Antibody mutations at the surface of a halobacterial output domain-containing protein

The target is a halobacterial output domain-containing protein, from Halobacteria.

Target sequence: MTLHTTHRSSPVVPRIIELIAEADGVDPTSMTPPLADVVDPDALNELIEHGTDDADRTFEVRFSYRGYEVVVTDDGDVSLE

Starting antibody, heavy and light variable domains, each numbered sequentially from its first residue: VH: EVQLQESGPGLVKPSQSLSLTCTVTGYSITRRSDWNWLRQLPGNKLEWMGYIDSDGDTYYNPSLKRRISITRDTSKNQFFLQLNSVTTEDTATYYCAREGGIVIPGMDYWGQGTSVTVSS VL: DIQMTQTTSSLSASLGDRVTISCRASQDVSYFLNWYQQKPDGTVKLLIYYASNLYSGVPSRFSGSGSGTDYSLTISNLDQDDIATYFCQQSYNDVLTFGGGTKLEIK

Structures and outcomes alike are computed, not measured: they are likely but unconfirmed predictions from a structural model.

1. The first candidate combined heavy I104P, in the third heavy CDR loop (CDR-H3), with light N53Y, in CDR-L2. It was a much poorer predicted binder than the starting antibody, which remained the incumbent. Heavy I104 had packed against target V13, while light N53 had only brushed target I17. The model could not place the mutated antibody dependably, so new contacts cannot be compared. Proline's rigid backbone may have disturbed the loop, though the pair leaves each mutation's share unknown.

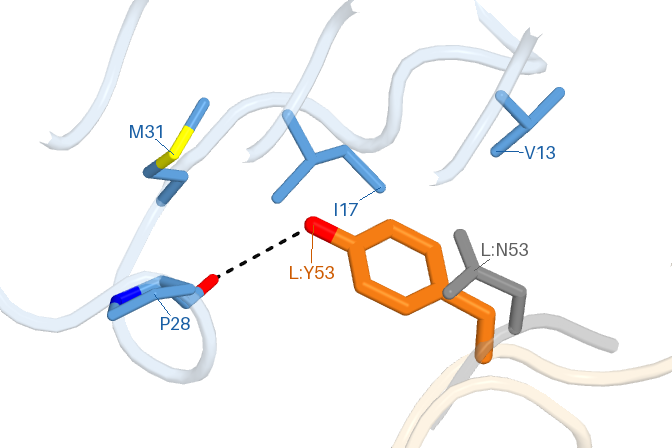
Light N53Y near target V13, I17, P28 and M31, with the old side chain in gray, the new one in orange and the target's residues in blue. The close-ups each come from a single predicted structure, whose polar contacts are dashed; some don't hold up in repeat predictions, and the text doesn't count them.

2. Next came heavy R32S, in CDR-H1, joined with light Y31S, in CDR-L1. The calculation strongly disfavored this candidate, and the incumbent stood. Heavy R32 had packed on target T52 and used its side chain to hydrogen-bond the backbone of target D74; light Y31 had covered target P28 and T29. No reliable placement was obtained for either serine. Serine is much smaller than arginine or tyrosine, so a loss of contact at both sites is a reasonable inference, but not one the model showed.

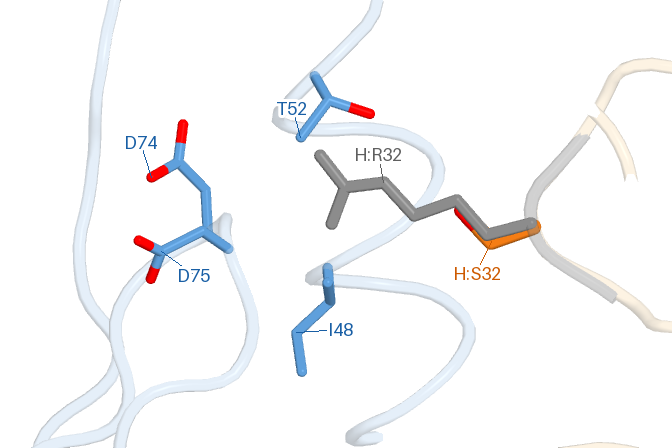
Heavy R32S near target I48, T52, D74 and D75, with the variant laid onto the earlier design's pose.

3. Heavy R32Y was then paired with light Y50W, in CDR-L2. Binding was predicted to weaken greatly, and the incumbent was kept. The original heavy R32 made the contacts with target T52 and D74 already described, and light Y50 lay against target P14 and I17. Again the model gave no trustworthy placement, leaving the cause open. Tyrosine lacks arginine's positive charge, which may matter beside an acidic residue such as D74, but the tryptophan could equally have been responsible.

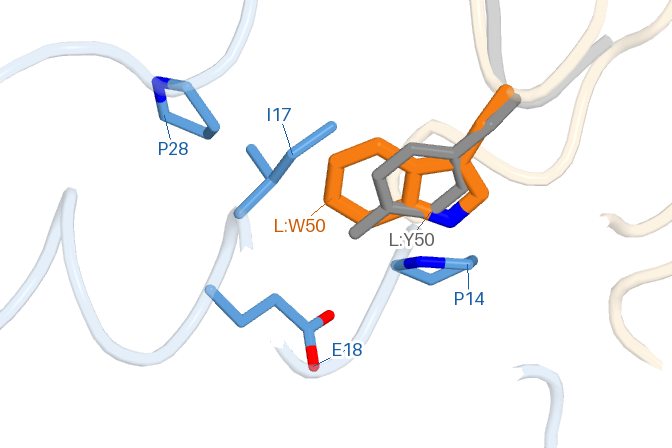
Light Y50W near target P14, I17, E18 and P28.

4. Two conservative CDR-H3 mutations followed: heavy E99D/I102L. The predicted effect was close to neutral, and the incumbent was retained. Heavy D99 preserved the salt bridge that E99 had made with target R8. Heavy L102 kept the backbone-to-backbone hydrogen bond with target V12 but lost the packing on target I48. Elsewhere, heavy D34 gained a salt bridge with R8, while light Y49 lost its packing on V13 and light D94 its backbone hydrogen bond to R8. Like had replaced like in charge and polarity, and the gains and losses may have roughly balanced.

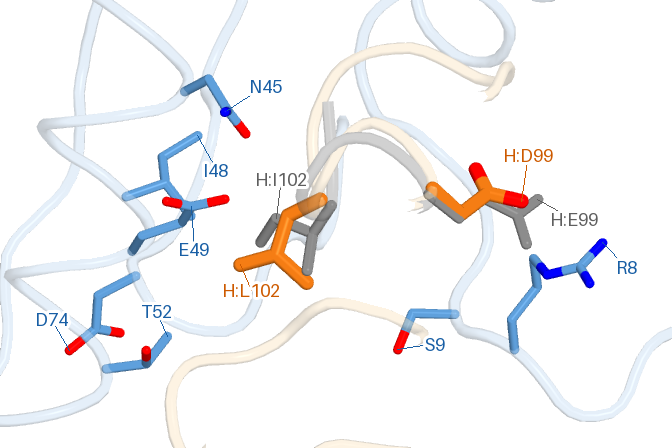
Heavy E99D and I102L near target residues including R8, N45, I48 and E49.

5. A single mutation came next: light F32W, in CDR-L1. It was predicted to strengthen binding, and the candidate became the new incumbent. Light F32 had packed on target P14 alone; light W32 reached H4, P11 and P14. Heavy D34 also gained a side-chain hydrogen bond to the backbone of target S9. Tryptophan's larger aromatic surface probably suits this proline-rich patch, and here the mutation stood alone, so the improvement belongs to it.

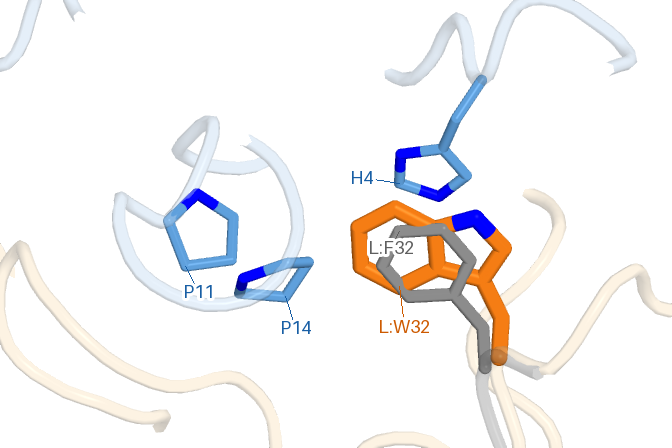
Light F32W near target H4, P11 and P14.

6. With light W32 in place, heavy R32H was combined with heavy Y59T, in CDR-H2. The pair was expected to reduce affinity, and the incumbent was unchanged. Heavy H32 lost the hydrogen bond to the backbone of target D74 and touched E49 and T52 only lightly. Heavy Y59 had packed on target H7, whereas T59 made no lasting contact. Heavy W48 and Y51 also lost contacts with R8, and D34 its bond to S9, although light Y92 gained packing and a hydrogen bond at H4. Histidine is shorter than arginine and may not reach D74, but the effects of the two mutations cannot be separated.

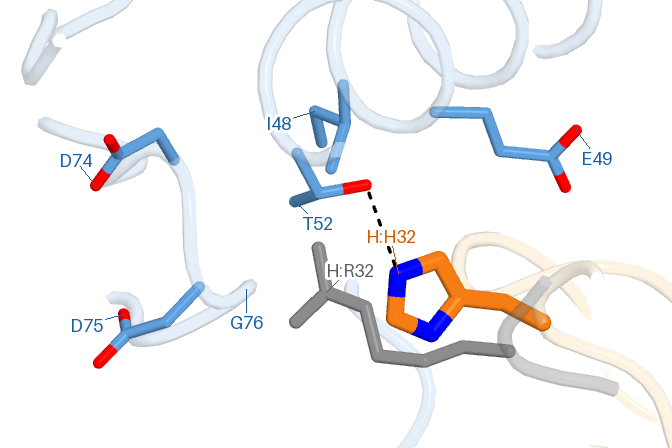
Heavy R32H near target residues including E49, T52 and D74.

7. Heavy E99D returned, this time with heavy G101N, also in CDR-H3. This candidate was a better predicted binder and became the incumbent. Heavy D99 again held the salt bridge with target R8. Heavy G101 had scarcely met target N45, while N101 packed on it. Light S30 gained a contact with target T2, but heavy D34, W48 and Y51 lost contacts with S9, R8 and H7 respectively. The likeliest benefit is that asparagine supplied a polar side chain opposite a polar residue, though the pair was not tested apart.

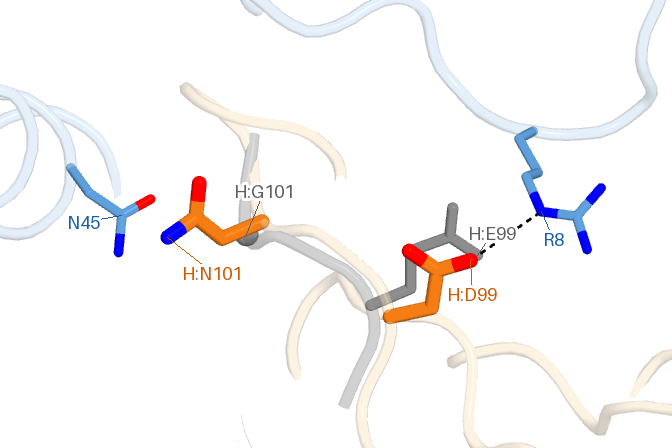
Heavy E99D and G101N near target R8 and N45.

8. Heavy I102K was joined with light D94R, in CDR-L3. The predicted effect was negative, and the incumbent stayed. Heavy K102 kept its backbone hydrogen bonds with target V12 and N45 and its packing on I48, but no longer packed on E49. Light D94 had met target T6 and H7 and hydrogen-bonded H7; R94 instead formed a backbone-to-backbone bond with T5. The salt bridge between heavy D99 and R8 disappeared, while heavy Y27 gained packing on E49. Lysine's charge may suit the nonpolar I48 less well than isoleucine did, but light D94R could also have contributed.

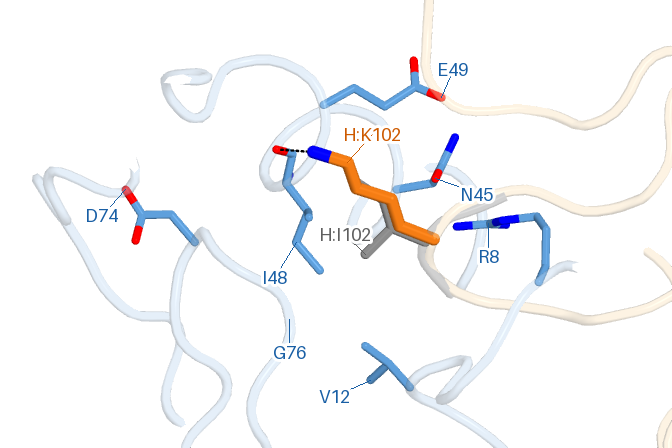
Heavy I102K near target residues including V12, N45, I48 and E49.

9. Light N53D/Y92D placed two acids in the light chain, in CDR-L2 and CDR-L3. The candidate was strongly disfavored by the calculation and was not carried forward. Position 53 kept the same faint contact with target V13 and I17. Light Y92 had packed on target T2 and H4 and hydrogen-bonded L3 and H4; D92 made no lasting contact. Heavy N101 also lost its packing on N45, though light Y50 gained a hydrogen bond to E18. Aspartate has no aromatic ring to replace tyrosine's, a plausible but unisolated reason for the decline.

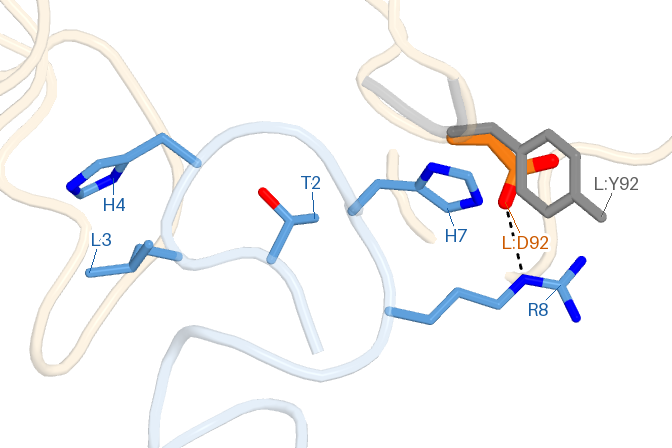
Light Y92D near target T2, L3, H4, H7 and R8.

10. Light D94N was tried alone. Predicted affinity was about the same, and the incumbent was kept. This was despite a clear local change: D94 had packed on target T6 and H7 and hydrogen-bonded H7, yet N94 made no lasting contact. Heavy I102 gained packing on target G76 but lost it on E49, and light S30 lost its contact with T2. The inference is that the aspartate's contacts contributed little on balance.

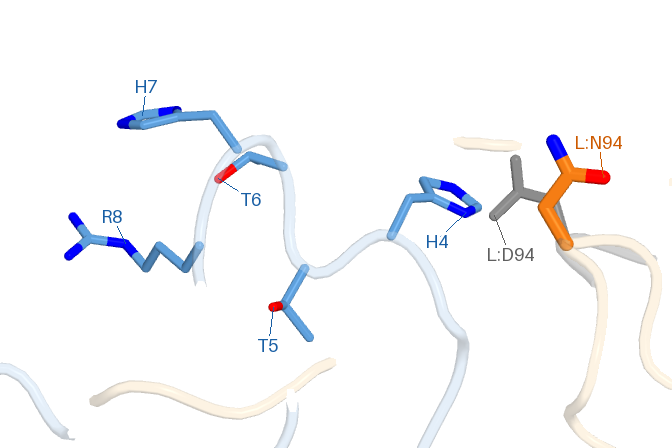
Light D94N near target H4, T5, T6, H7 and R8.

11. Light Y49N, in the framework, was combined with light S91A, in CDR-L3. This was a far poorer predicted binder, so the incumbent remained. Light Y49 had packed on target V13, and the backbone of S91 had hydrogen-bonded H4. The model found no dependable placement for the mutated antibody. Asparagine is more polar than tyrosine and has no ring to set against a valine, which may explain part of the loss, but the mutations were not separated.

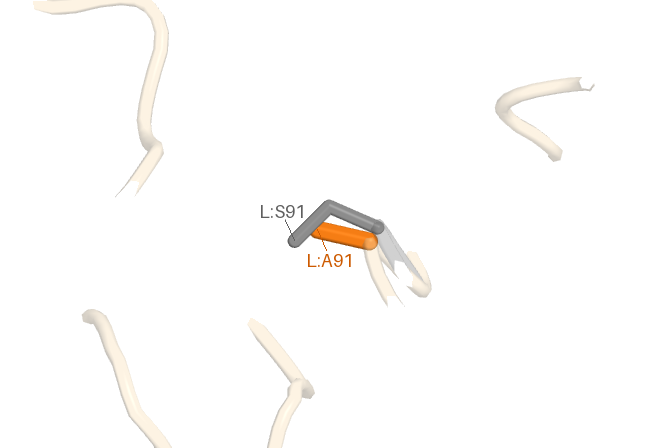
Light S91A, with the variant laid onto the earlier design's pose and no target residue close enough to be drawn.

12. Heavy I104V and light Y31L were introduced together. A large loss of affinity was predicted, and the incumbent stood. Yet heavy V104 still packed on target V13, and light L31 still covered P28 and T29. Heavy D99 lost its salt bridge with R8 and light Y92 its packing on T2, while light Y50 gained a hydrogen bond to E18. These changes do not readily account for so large a decline, and its cause remains unclear.

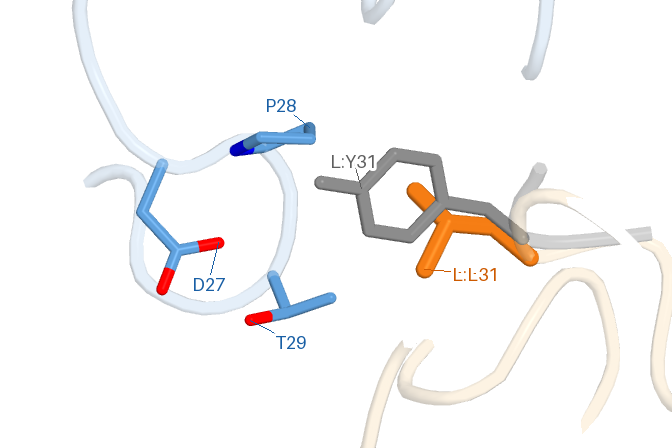
Light Y31L near target D27, P28 and T29.

13. Light W32M was paired with light D94G. The candidate was predicted to bind less well, and it was set aside. Light W32 had packed on target H4, P11 and P14; M32 made no lasting contact. Light G94 only grazed T5 and H7. Heavy Y51 lost its packing on R8 as well. Since D94N alone had cost little, the missing tryptophan ring is the likelier cause, though glycine is not equivalent to asparagine.

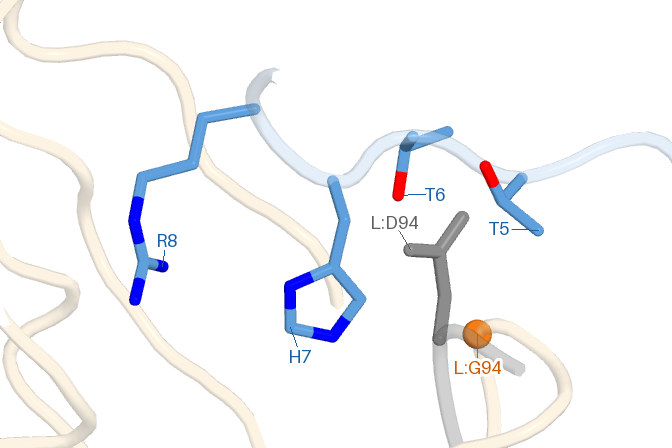
Light D94G near target T5, T6, H7 and R8.

14. Heavy N101S was tested by itself. It was expected to reduce affinity, and N101 was retained. Where N101 had packed on target N45, S101 merely grazed P11. Light Y50 gained packing and a hydrogen bond at E18, but heavy I102 lost its contact with E49 and light S30 its contact with T2. Serine is smaller than asparagine and probably fills the space beside N45 less well.

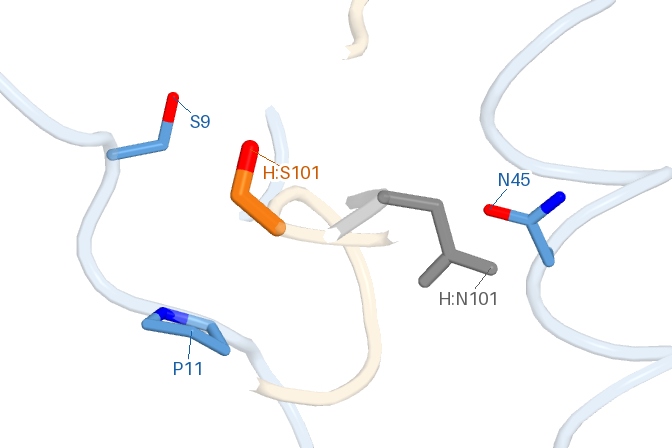
Heavy N101S near target S9, P11 and N45.

15. Heavy N101T was combined with heavy P105D, both in CDR-H3. The calculation favored this candidate, which replaced the incumbent. Heavy T101 packed on target N45 and also hydrogen-bonded it. Heavy P105 had packed on P11 and P14, whereas D105 barely met P11. Heavy Y27 gained a hydrogen bond to N45, and heavy R32 gained a salt bridge with E49 and a hydrogen bond to the backbone of D74. The salt bridge between heavy D99 and R8 was lost. Threonine's added polar contact may have helped, but the pair does not show how much either mutation contributed.

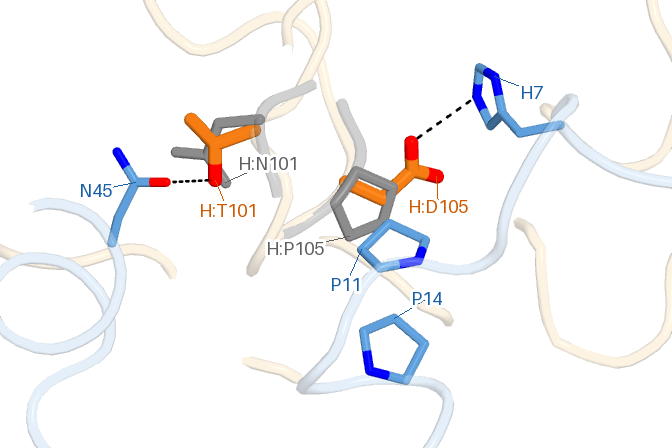
Heavy N101T and P105D near target H7, P11, P14 and N45.

The last candidate was the best overall, and a far better predicted binder than the starting antibody. It carries light F32W and heavy E99D/G101T/P105D.

Final antibody, heavy and light variable domains: VH: EVQLQESGPGLVKPSQSLSLTCTVTGYSITRRSDWNWLRQLPGNKLEWMGYIDSDGDTYYNPSLKRRISITRDTSKNQFFLQLNSVTTEDTATYYCARDGTIVIDGMDYWGQGTSVTVSS VL: DIQMTQTTSSLSASLGDRVTISCRASQDVSYWLNWYQQKPDGTVKLLIYYASNLYSGVPSRFSGSGSGTDYSLTISNLDQDDIATYFCQQSYNDVLTFGGGTKLEIK

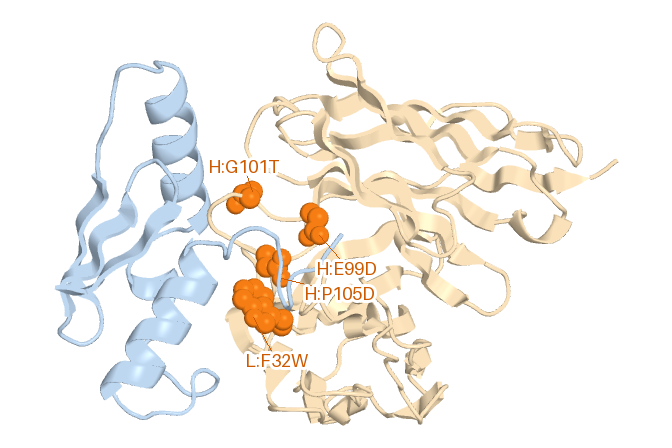
The whole final complex, with the target in pale blue, the antibody in pale orange and the side chains that differ from the start as orange spheres.

What this target wants from a binder

The predictions favor a broad aromatic side chain at light 32, against target P11 and P14. Tryptophan improved on phenylalanine when changed alone, and methionine fared worse, though alongside another mutation. Nearby, light Y49 and Y50 pack on V13, P14 and I17; their replacements coincided with large predicted losses, always in pairs.

At heavy 32, arginine is the safest choice. In the final model it forms a salt bridge with target E49 and hydrogen-bonds T52 and the backbone of D74, while neighboring heavy R31 pairs with E46. Serine, tyrosine and histidine at position 32 all accompanied poorer predictions, but never alone.

Heavy 101 favors a polar side chain large enough to engage target N45: asparagine and threonine appeared in improved candidates, while serine alone was worse. Beside it, heavy I102 and V103 hold backbone hydrogen bonds with V12 and V13. Position 102 seems to tolerate leucine; lysine looks less suitable, though it too was tested in a pair.

Light D94 appears replaceable by asparagine, and the salt bridge from heavy 99 to target R8 seems dispensable, since the best candidate lacks it. Heavy P105 can give way to aspartate, at least alongside T101. The predictions advise against removing the aromatic rings at light 32 and, less certainly, light 92, and against changing heavy I104 or light Y31 without testing each alone.